# Mutating a nanobody against an Acidobacterium Hpt domain

The target is an Hpt domain-containing protein from Acidobacterium, and the sequence used may be a single domain of it.

Target: MALDDEKLATIQIKLDAIWKASKPALLERLATLESSCGEWLDHPENEDARQTAHDAAHKLAGVLGTFGLARGSQIASEIERIVSTPGHEPLPQMPHLLAELREMIVVKQ

Starting nanobody: QVQLQESGGGLVQPGGSLRLSCAASGSISRINAMGWYRQAPGKQREQVATITSKGRTYYADSVKGRFTISRDNAKNTVYLQMNSLKPEDTAVYYCNAWALLRSGRYVNSWGQGTQVTVSS

Predicted structure:
């Protein structure tokens, strides 16, 4: 019991340090997602913007759960799903999803 | 920086109508989407209606057929025509804009909110 608690506390300290070191790069990826989604929303024919958004959303979805941001990972996966189909028009809901995602990443210390 | 100025809220009887307006200003290169969200007491903020720069619209199911969003791109202004209002439409309505600033950054900006009250 005490050894299991001490191990969990040590793991949490290491995860917190990894988060602090990773947060700047995650915020840059979020900015890339935001700008590419904004371009795609206005210009649905812009395949480079769609692909950039897809890659950024995919990578965020894959990593945010690791830092305890399960809801953030869900939102990134939803954005990834929206941007994954070539030729489909962007959904007007995307600004709402992006705003919620930013809040979750920014608020976590 | 984007400033959003809302107007048009108020008190109305069930079945009545209101028209909300929201004008965006600031160092804006373009506005990709504008819209309206609402928050009733004790509830989470929900998206009501959104219109993109190309005129694509989204409406929450609870307002389809009753609310109409429109946009005047020359004035950077969005409107929400709310017809057949019901007591459950009572909420603070927030304007929202997703914009590219002249600095090259995208921002999600919010108005201060306007109260809509539908009294039975």
């Amino acid at each position: 019991m005490a050894l299991d608690d001490e191990k969990l506390a040590t793991i949490q300290i290491k995860l917190d340090a990894i988060w602090k070191a990773s947060k700047p790069a995650l915020l840059e990826r979020l900015a890339t997602l935001e700008s590419s989604c904004g371009e795609w929303l206005d210009h649905p024919e812009n395949e480079d913007a769609r692909q950039t958004a897809h890659d950024a959303a995919h990578k965020l979805a894959g990593v945010l759960g690791t830092f305890g941001l399960a809801r953030g990972s869900q939102i990134a996966s939803e954005i990834e799903r929206i941007v994954s189909t070539p030729g489909h028009e962007p959904l007007p809901q995307m600004p709402h999803l992006l705003a919620e995602l930013r809040e979750m990443i920014v608020v976590k210390q | 920086q984007v400033q959003l100025q809302e107007s048009g809220g108020g008190l109305v009887q069930p079945g009545g109508s209101l028209r909300l307006s929201c004008a965006a200003s600031g160092s804006i290169s373009r506005i990709n989407a504008m819209g309206w969200y609402r928050q009733a007491p004790g509830k989470q903020r929900e998206q009501v209606a959104t219109i993109t720069s190309k005129g694509r619209t989204y409406y929450a199911d609870s307002v389809k057929g009753r609310f109409t969003i429109s946009r005047d791109n020359a004035k950077n202004t969005v409107y929400l025509q709310m017809n057949s209002l019901k007591p459950e439409d009572t909420a603070v309505y927030y304007c929202n804009a997703w914009a590219l600033l002249r600095s090259g950054r995208y921002v999600n900006s919010w108005g201060q909110g306007t109260q809509v009250t539908v009294s039975s």

The site spans two helical stretches and nearby loop residues. One side is acidic, with E34, E39 and D42 around G38. The other offers the nonpolar P92, P95, L98 and A99, alongside E89 and H96. Numbering is sequential along each chain and follows no antibody scheme.

All structures and binding effects here, however plausible, are computed predictions rather than measurements. Each trial mutates the incumbent, the best design so far, and is judged against it.

## Trial 1: N108H

Per the model, N108H in CDR3 probably enhances recognition of the target. Like asparagine, histidine hydrogen-bonds to the backbone of target P95 and rests against A99, but it also packs against P95. That added surface plausibly explains the gain, and H108 is carried forward.

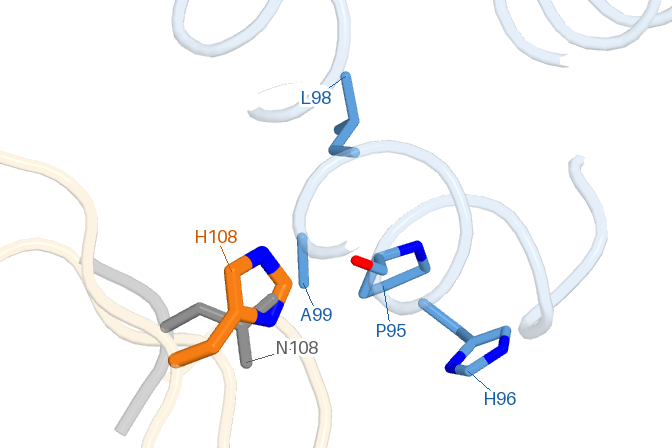
N108H near target P95, H96, L98 and A99, with the old side chain gray, the new one orange and target residues blue. The close-ups each come from a single predicted structure, whose polar contacts are dashed; a bond that most other predictions lack is treated as absent in the text.

## Trial 2: R30S and Y106I

Against the incumbent, R30S in CDR1 with Y106I in CDR3 likely loses on binding. Binder R30 forms salt bridges with target E39 and D42, while Y106 covers target E34, S35 and G38. The variant cannot be placed reliably, and losing either the charge or the ring could be responsible.

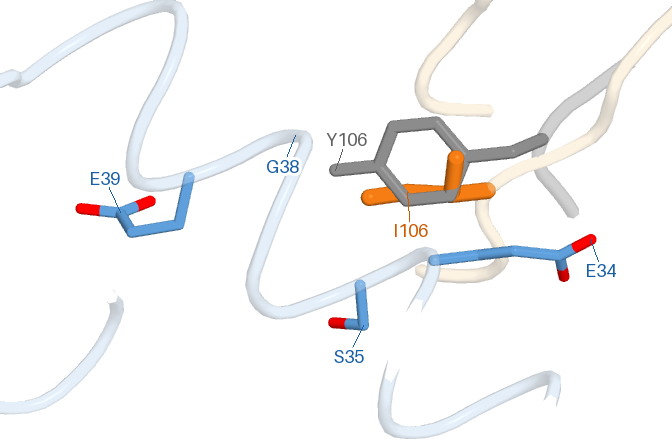
Y106I beside target E34, S35, G38 and E39.

## Trial 3: N32L and H108S

With N32L in CDR1 and H108S in place, the binder is predicted to underperform the incumbent. Binder N32 hydrogen-bonds to target D42 and the G38 backbone, which a leucine side chain cannot do. Serine also offers target P95 and A99 less surface than histidine. Either loss may matter, and the new contacts are uncertain.

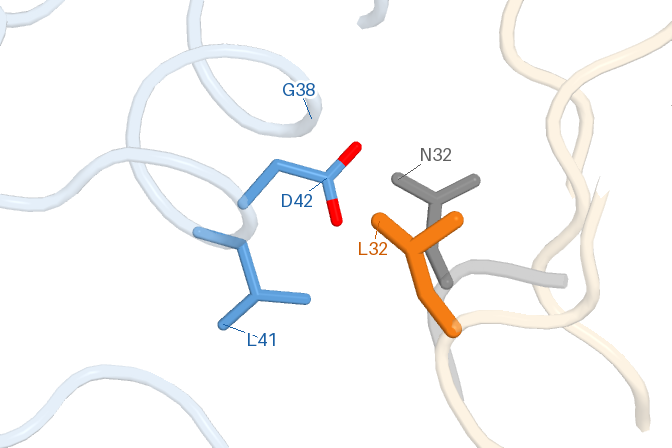
N32L beside target G38, L41 and D42.

## Trial 4: Y58R

The model indicates that Y58R in CDR2 probably impairs recognition. The tyrosine lies against target P92, whereas no dependable arrangement emerges with arginine. Aromatic rings pair well with proline, and a flexible, charged chain may be a poor substitute.

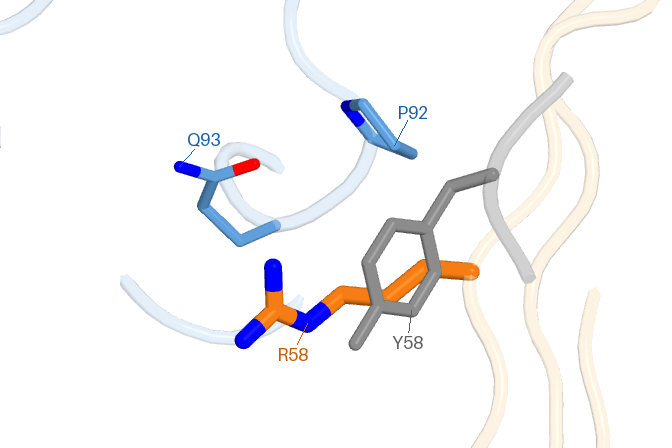
Y58R near target P92 and Q93.

## Trial 5: Y58A and W98K

Y58A with W98K in CDR3 is predicted to lose heavily to the incumbent on binding. The pair removes the ring contacting target P92 and the one contacting E34, P95 and L98, leaving the binding geometry unresolved. Burying lysine against nonpolar residues may be especially costly, though its effect is not isolated.

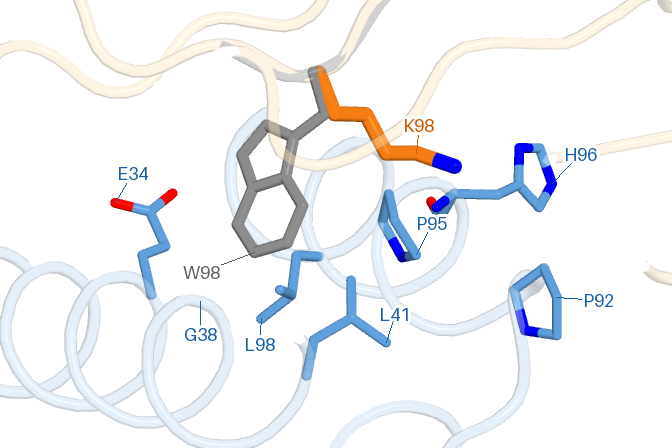
W98K laid onto the earlier design's pose, among target residues including E34, L41, P95 and L98.

## Trial 6: W98L

With W98L alone, the binder is expected to underperform the incumbent. Tryptophan reaches both sides of the site, from target E34 to P95 and L98. The leucine variant has no well-defined placement, but its result suggests that hydrophobicity is insufficient without a broad ring.

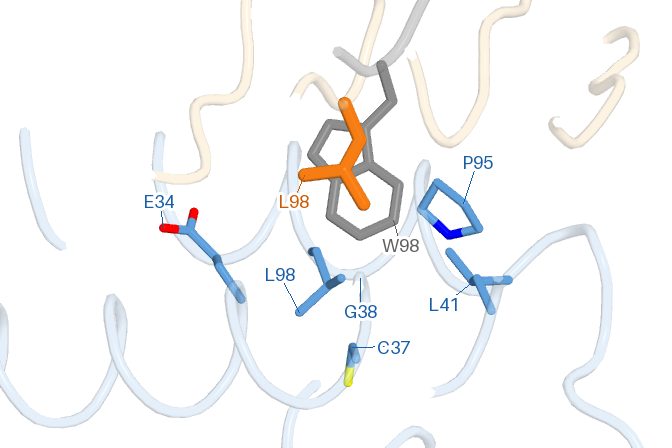
W98L among target E34, C37, G38, L41, P95 and L98.

## Trial 7: Y106K

Per the model, Y106K probably impairs recognition severely. Lysine might seem suited to this acidic region, yet the variant yields no trustworthy pose. The tyrosine lies over target E34, S35 and G38, where the small serine and glycine may leave a shallow surface better served by a flat ring than by a charge.

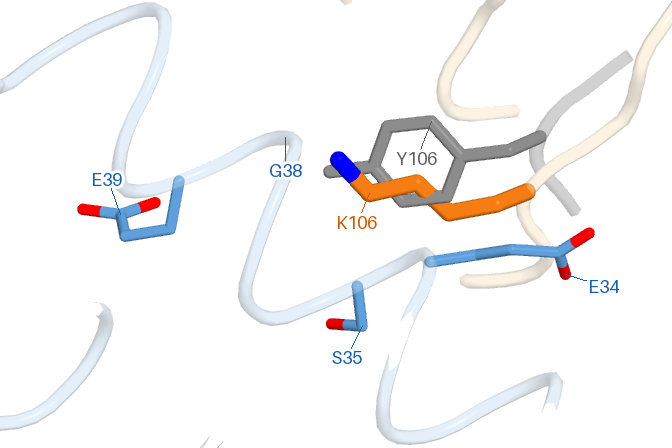
Y106K beside target E34, S35, G38 and E39.

## Trial 8: T52S and Y58A

Against the incumbent, the CDR2 pair T52S and Y58A likely loses on binding. Binder T52 touches target L41, and Y58 touches target P92. Both mutations trim nonpolar surface, a plausible cause, although the new contacts cannot be established and the effects cannot be separated.

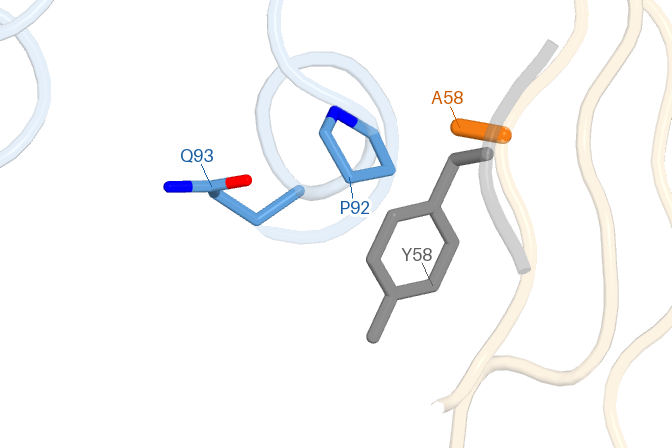
Y58A near target P92 and Q93.

## Trial 9: K54R

With K54R in CDR2, the binder is predicted to outperform the incumbent. Lysine contacts only target D42. Arginine keeps that contact, reaches P44 and forms a salt bridge with E89, presumably through its longer reach and broader charged group. Binder H108 loses its hydrogen bond to the target P95 backbone, but R54 is carried forward.

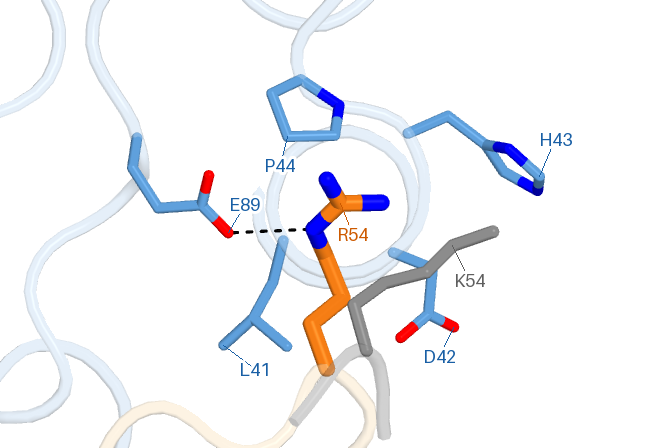
K54R among target L41, D42, H43, P44 and E89.

## Trial 10: H108N

According to the model, the reversion H108N probably impairs recognition. Asparagine restores the hydrogen bond to the target P95 backbone but packs only against A99, whereas histidine now meets P95, L98 and A99. Covering this nonpolar patch appears to matter more than that bond, and H108 stays.

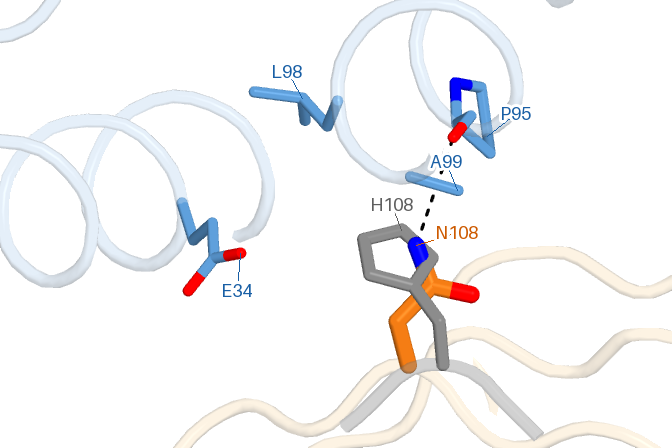
H108N near target E34, P95, L98 and A99.

## Trial 11: N32K and T52Y

N32K with T52Y likely loses to the incumbent on predicted binding. Lysine trades hydrogen bonds to target G38 and D42 for packing at G38 and a salt bridge with D42. Tyrosine keeps the contact with target L41 but not P92.

Elsewhere, binder Y106 and H108 gain contact with target E34 and H96, respectively, while binder A33 and Y37 lose hold of target P95 and H96. The new interactions apparently fail to repay the disruption.

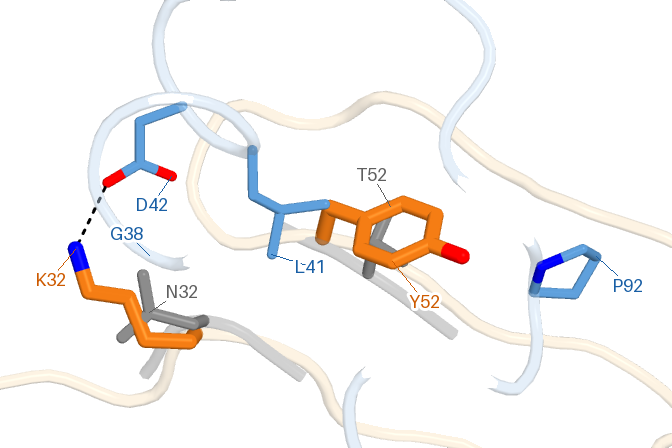
N32K and T52Y with target G38, L41, D42 and P92.

## Trial 12: W98F and Y106H

With W98F and Y106H in place, the binder is predicted to outperform the incumbent by a wide margin. Phenylalanine retains target E34, G38, L41, P95 and L98, giving up only C37. Histidine keeps target S35 and G38 and adds E34.

Binder H108 gains a hydrogen bond to target E34 but leaves P95, binder N32 settles against target G38, and binder T52 leaves target L41. Smaller rings may let CDR3 seat more snugly, though neither mutation can be credited alone. Both are carried forward.

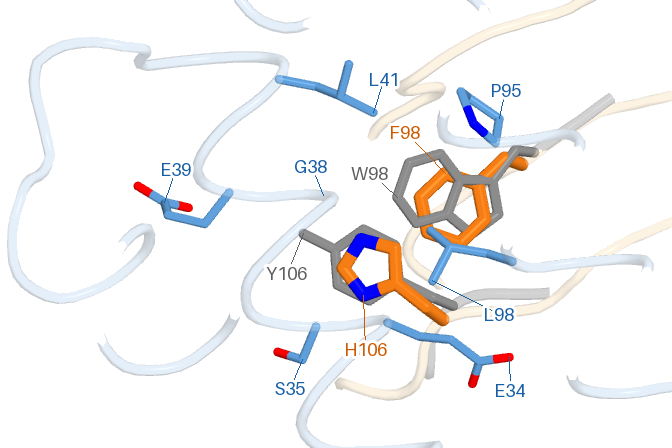
W98F and Y106H among target E34, S35, G38, E39, L41, P95 and L98.

## Trial 13: Y58N and F98Y

Per the model, Y58N with F98Y probably impairs recognition. Asparagine still touches target P92 and Q93, while tyrosine keeps the phenylalanine's contacts and adds hydrogen bonds to the backbone of target E34 and G38. These contacts do not explain the decline.

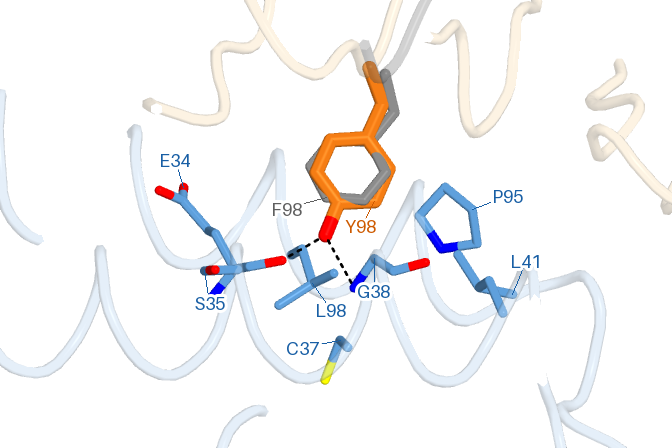
F98Y among target residues including E34, G38, L41, P95 and L98.

## Trial 14: H108D

Against the incumbent, H108D is expected to lose badly on binding. Histidine's hydrogen bond to target E34 and contact with L98 disappear. Aspartate instead lies against P95, H96 and A99 and hydrogen-bonds to H96.

The binder shifts, gaining contacts that include hydrogen bonds to target H43 and the P92 backbone, while its own A33, Q47 and T52 lose their former packing. Repulsion from target E34 plausibly drives this rearrangement.

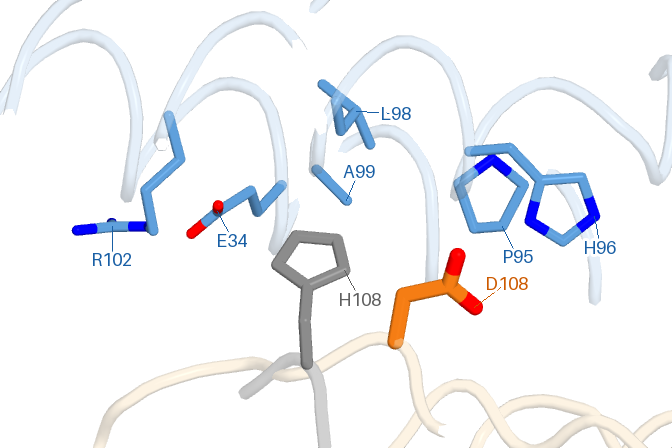
H108D near target E34, P95, H96, L98, A99 and R102.

## Trial 15: T57N

With T57N in CDR2, the binder roughly matches the incumbent in the prediction. Both side chains only graze target P92, so there seems little to gain or lose. T57 is retained.

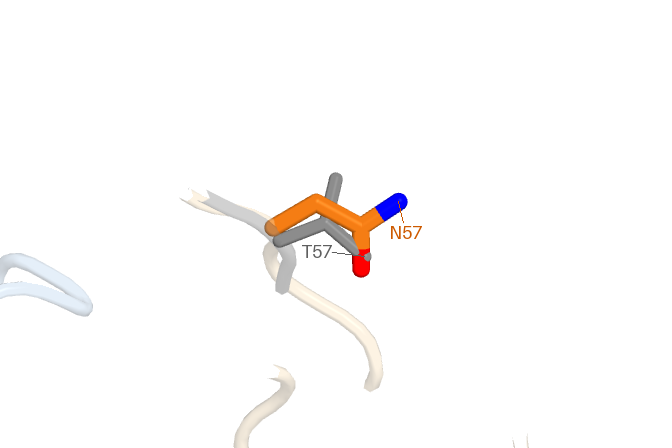
T57N, with no target residue close enough to be drawn.

## Trial 16: N32Y and F98V

The model suggests that N32Y with F98V greatly impairs recognition. Tyrosine puts bulk where asparagine bonds to target G38 and D42, and valine is probably too short to span from target E34 to L98 as phenylalanine does. Without a reliable structure for the variant, crowding and lost packing both remain possible causes.

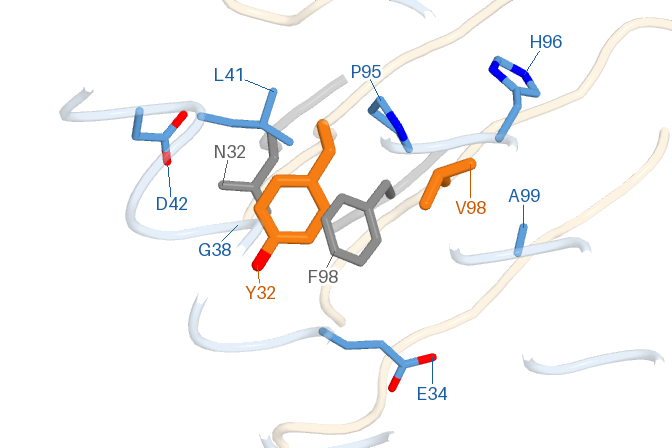
F98V and N32Y with target E34, G38, L41, D42, P95, H96 and A99.

## Trial 17: R105V

Against the incumbent, R105V in CDR3 likely ties on modelled binding. Neither residue makes lasting contact with the target, which may explain why such a different side chain is tolerated. R105 is retained.

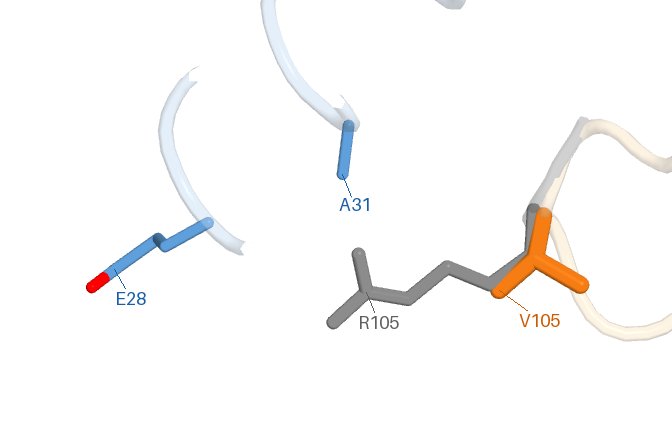
R105V with target E28 and A31.

## Trial 18: R54M and H108E

With R54M and H108E in place, the binder is predicted to fall far below the incumbent. Methionine cannot reproduce arginine's salt bridge with target E89, and glutamate puts a negative charge where histidine bonds to target E34. The pose is uncertain and either mutation may contribute, but the result agrees with that of H108D.

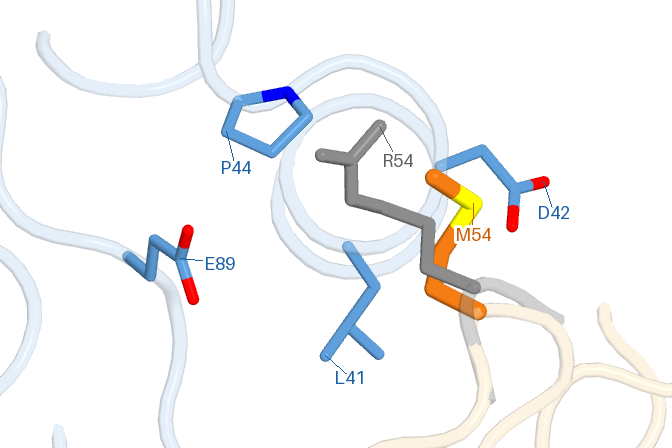
R54M near target L41, D42, P44 and E89.

## The final design

The best design comes from trial 12 and carries K54R, W98F, Y106H and N108H. It is predicted to bind far better than the starting nanobody, and its interface is modelled with confidence.

Final nanobody: QVQLQESGGGLVQPGGSLRLSCAASGSISRINAMGWYRQAPGKQREQVATITSRGRTYYADSVKGRFTISRDNAKNTVYLQMNSLKPEDTAVYYCNAFALLRSGRHVHSWGQGTQVTVSS

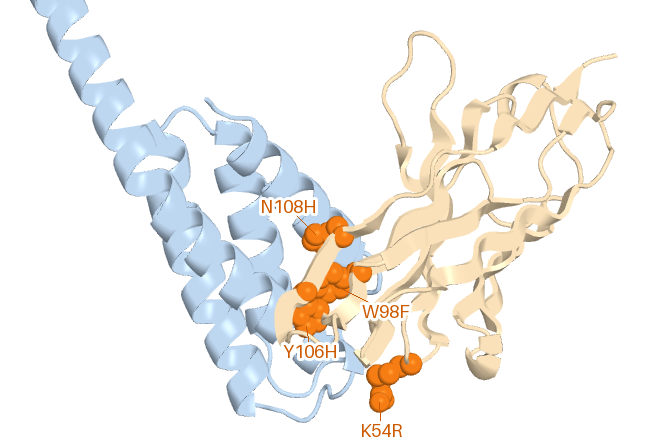
The final complex, with the target pale blue, the binder pale orange and side chains that differ from the start as orange spheres.

## What the target wants from a binder

The predictions favor compact aromatic rings in CDR3. Binder F98 bridges the helices, H106 covers target E34, S35 and G38, and H108 bonds to target E34 while touching L98 and A99. The benefit of F98 and H106 is seen only as a pair.

Around this core, the favored design answers target acids with arginine: R30 for target E39 and D42, and R54 and R56 for target E89. The binder's small, polar N32 and S53 hydrogen-bond to target D42, while its T52 and aromatic Y58 cover target P92. Binder A33 meets target P95, and framework Y37 and Q47 meet target H96. Among these surrounding positions, only 54 and 58 are tested singly.

The predictions disfavor an acid at binder position 108, replacing the rings at 58, 98 or 106 with aliphatic or charged chains, and, in combined mutations, larger residues at 32. The substitutions at 57 and 105 make little difference. Overall, they favor adding hydrogen bonds or salt bridges only where the close fit of the rings is preserved.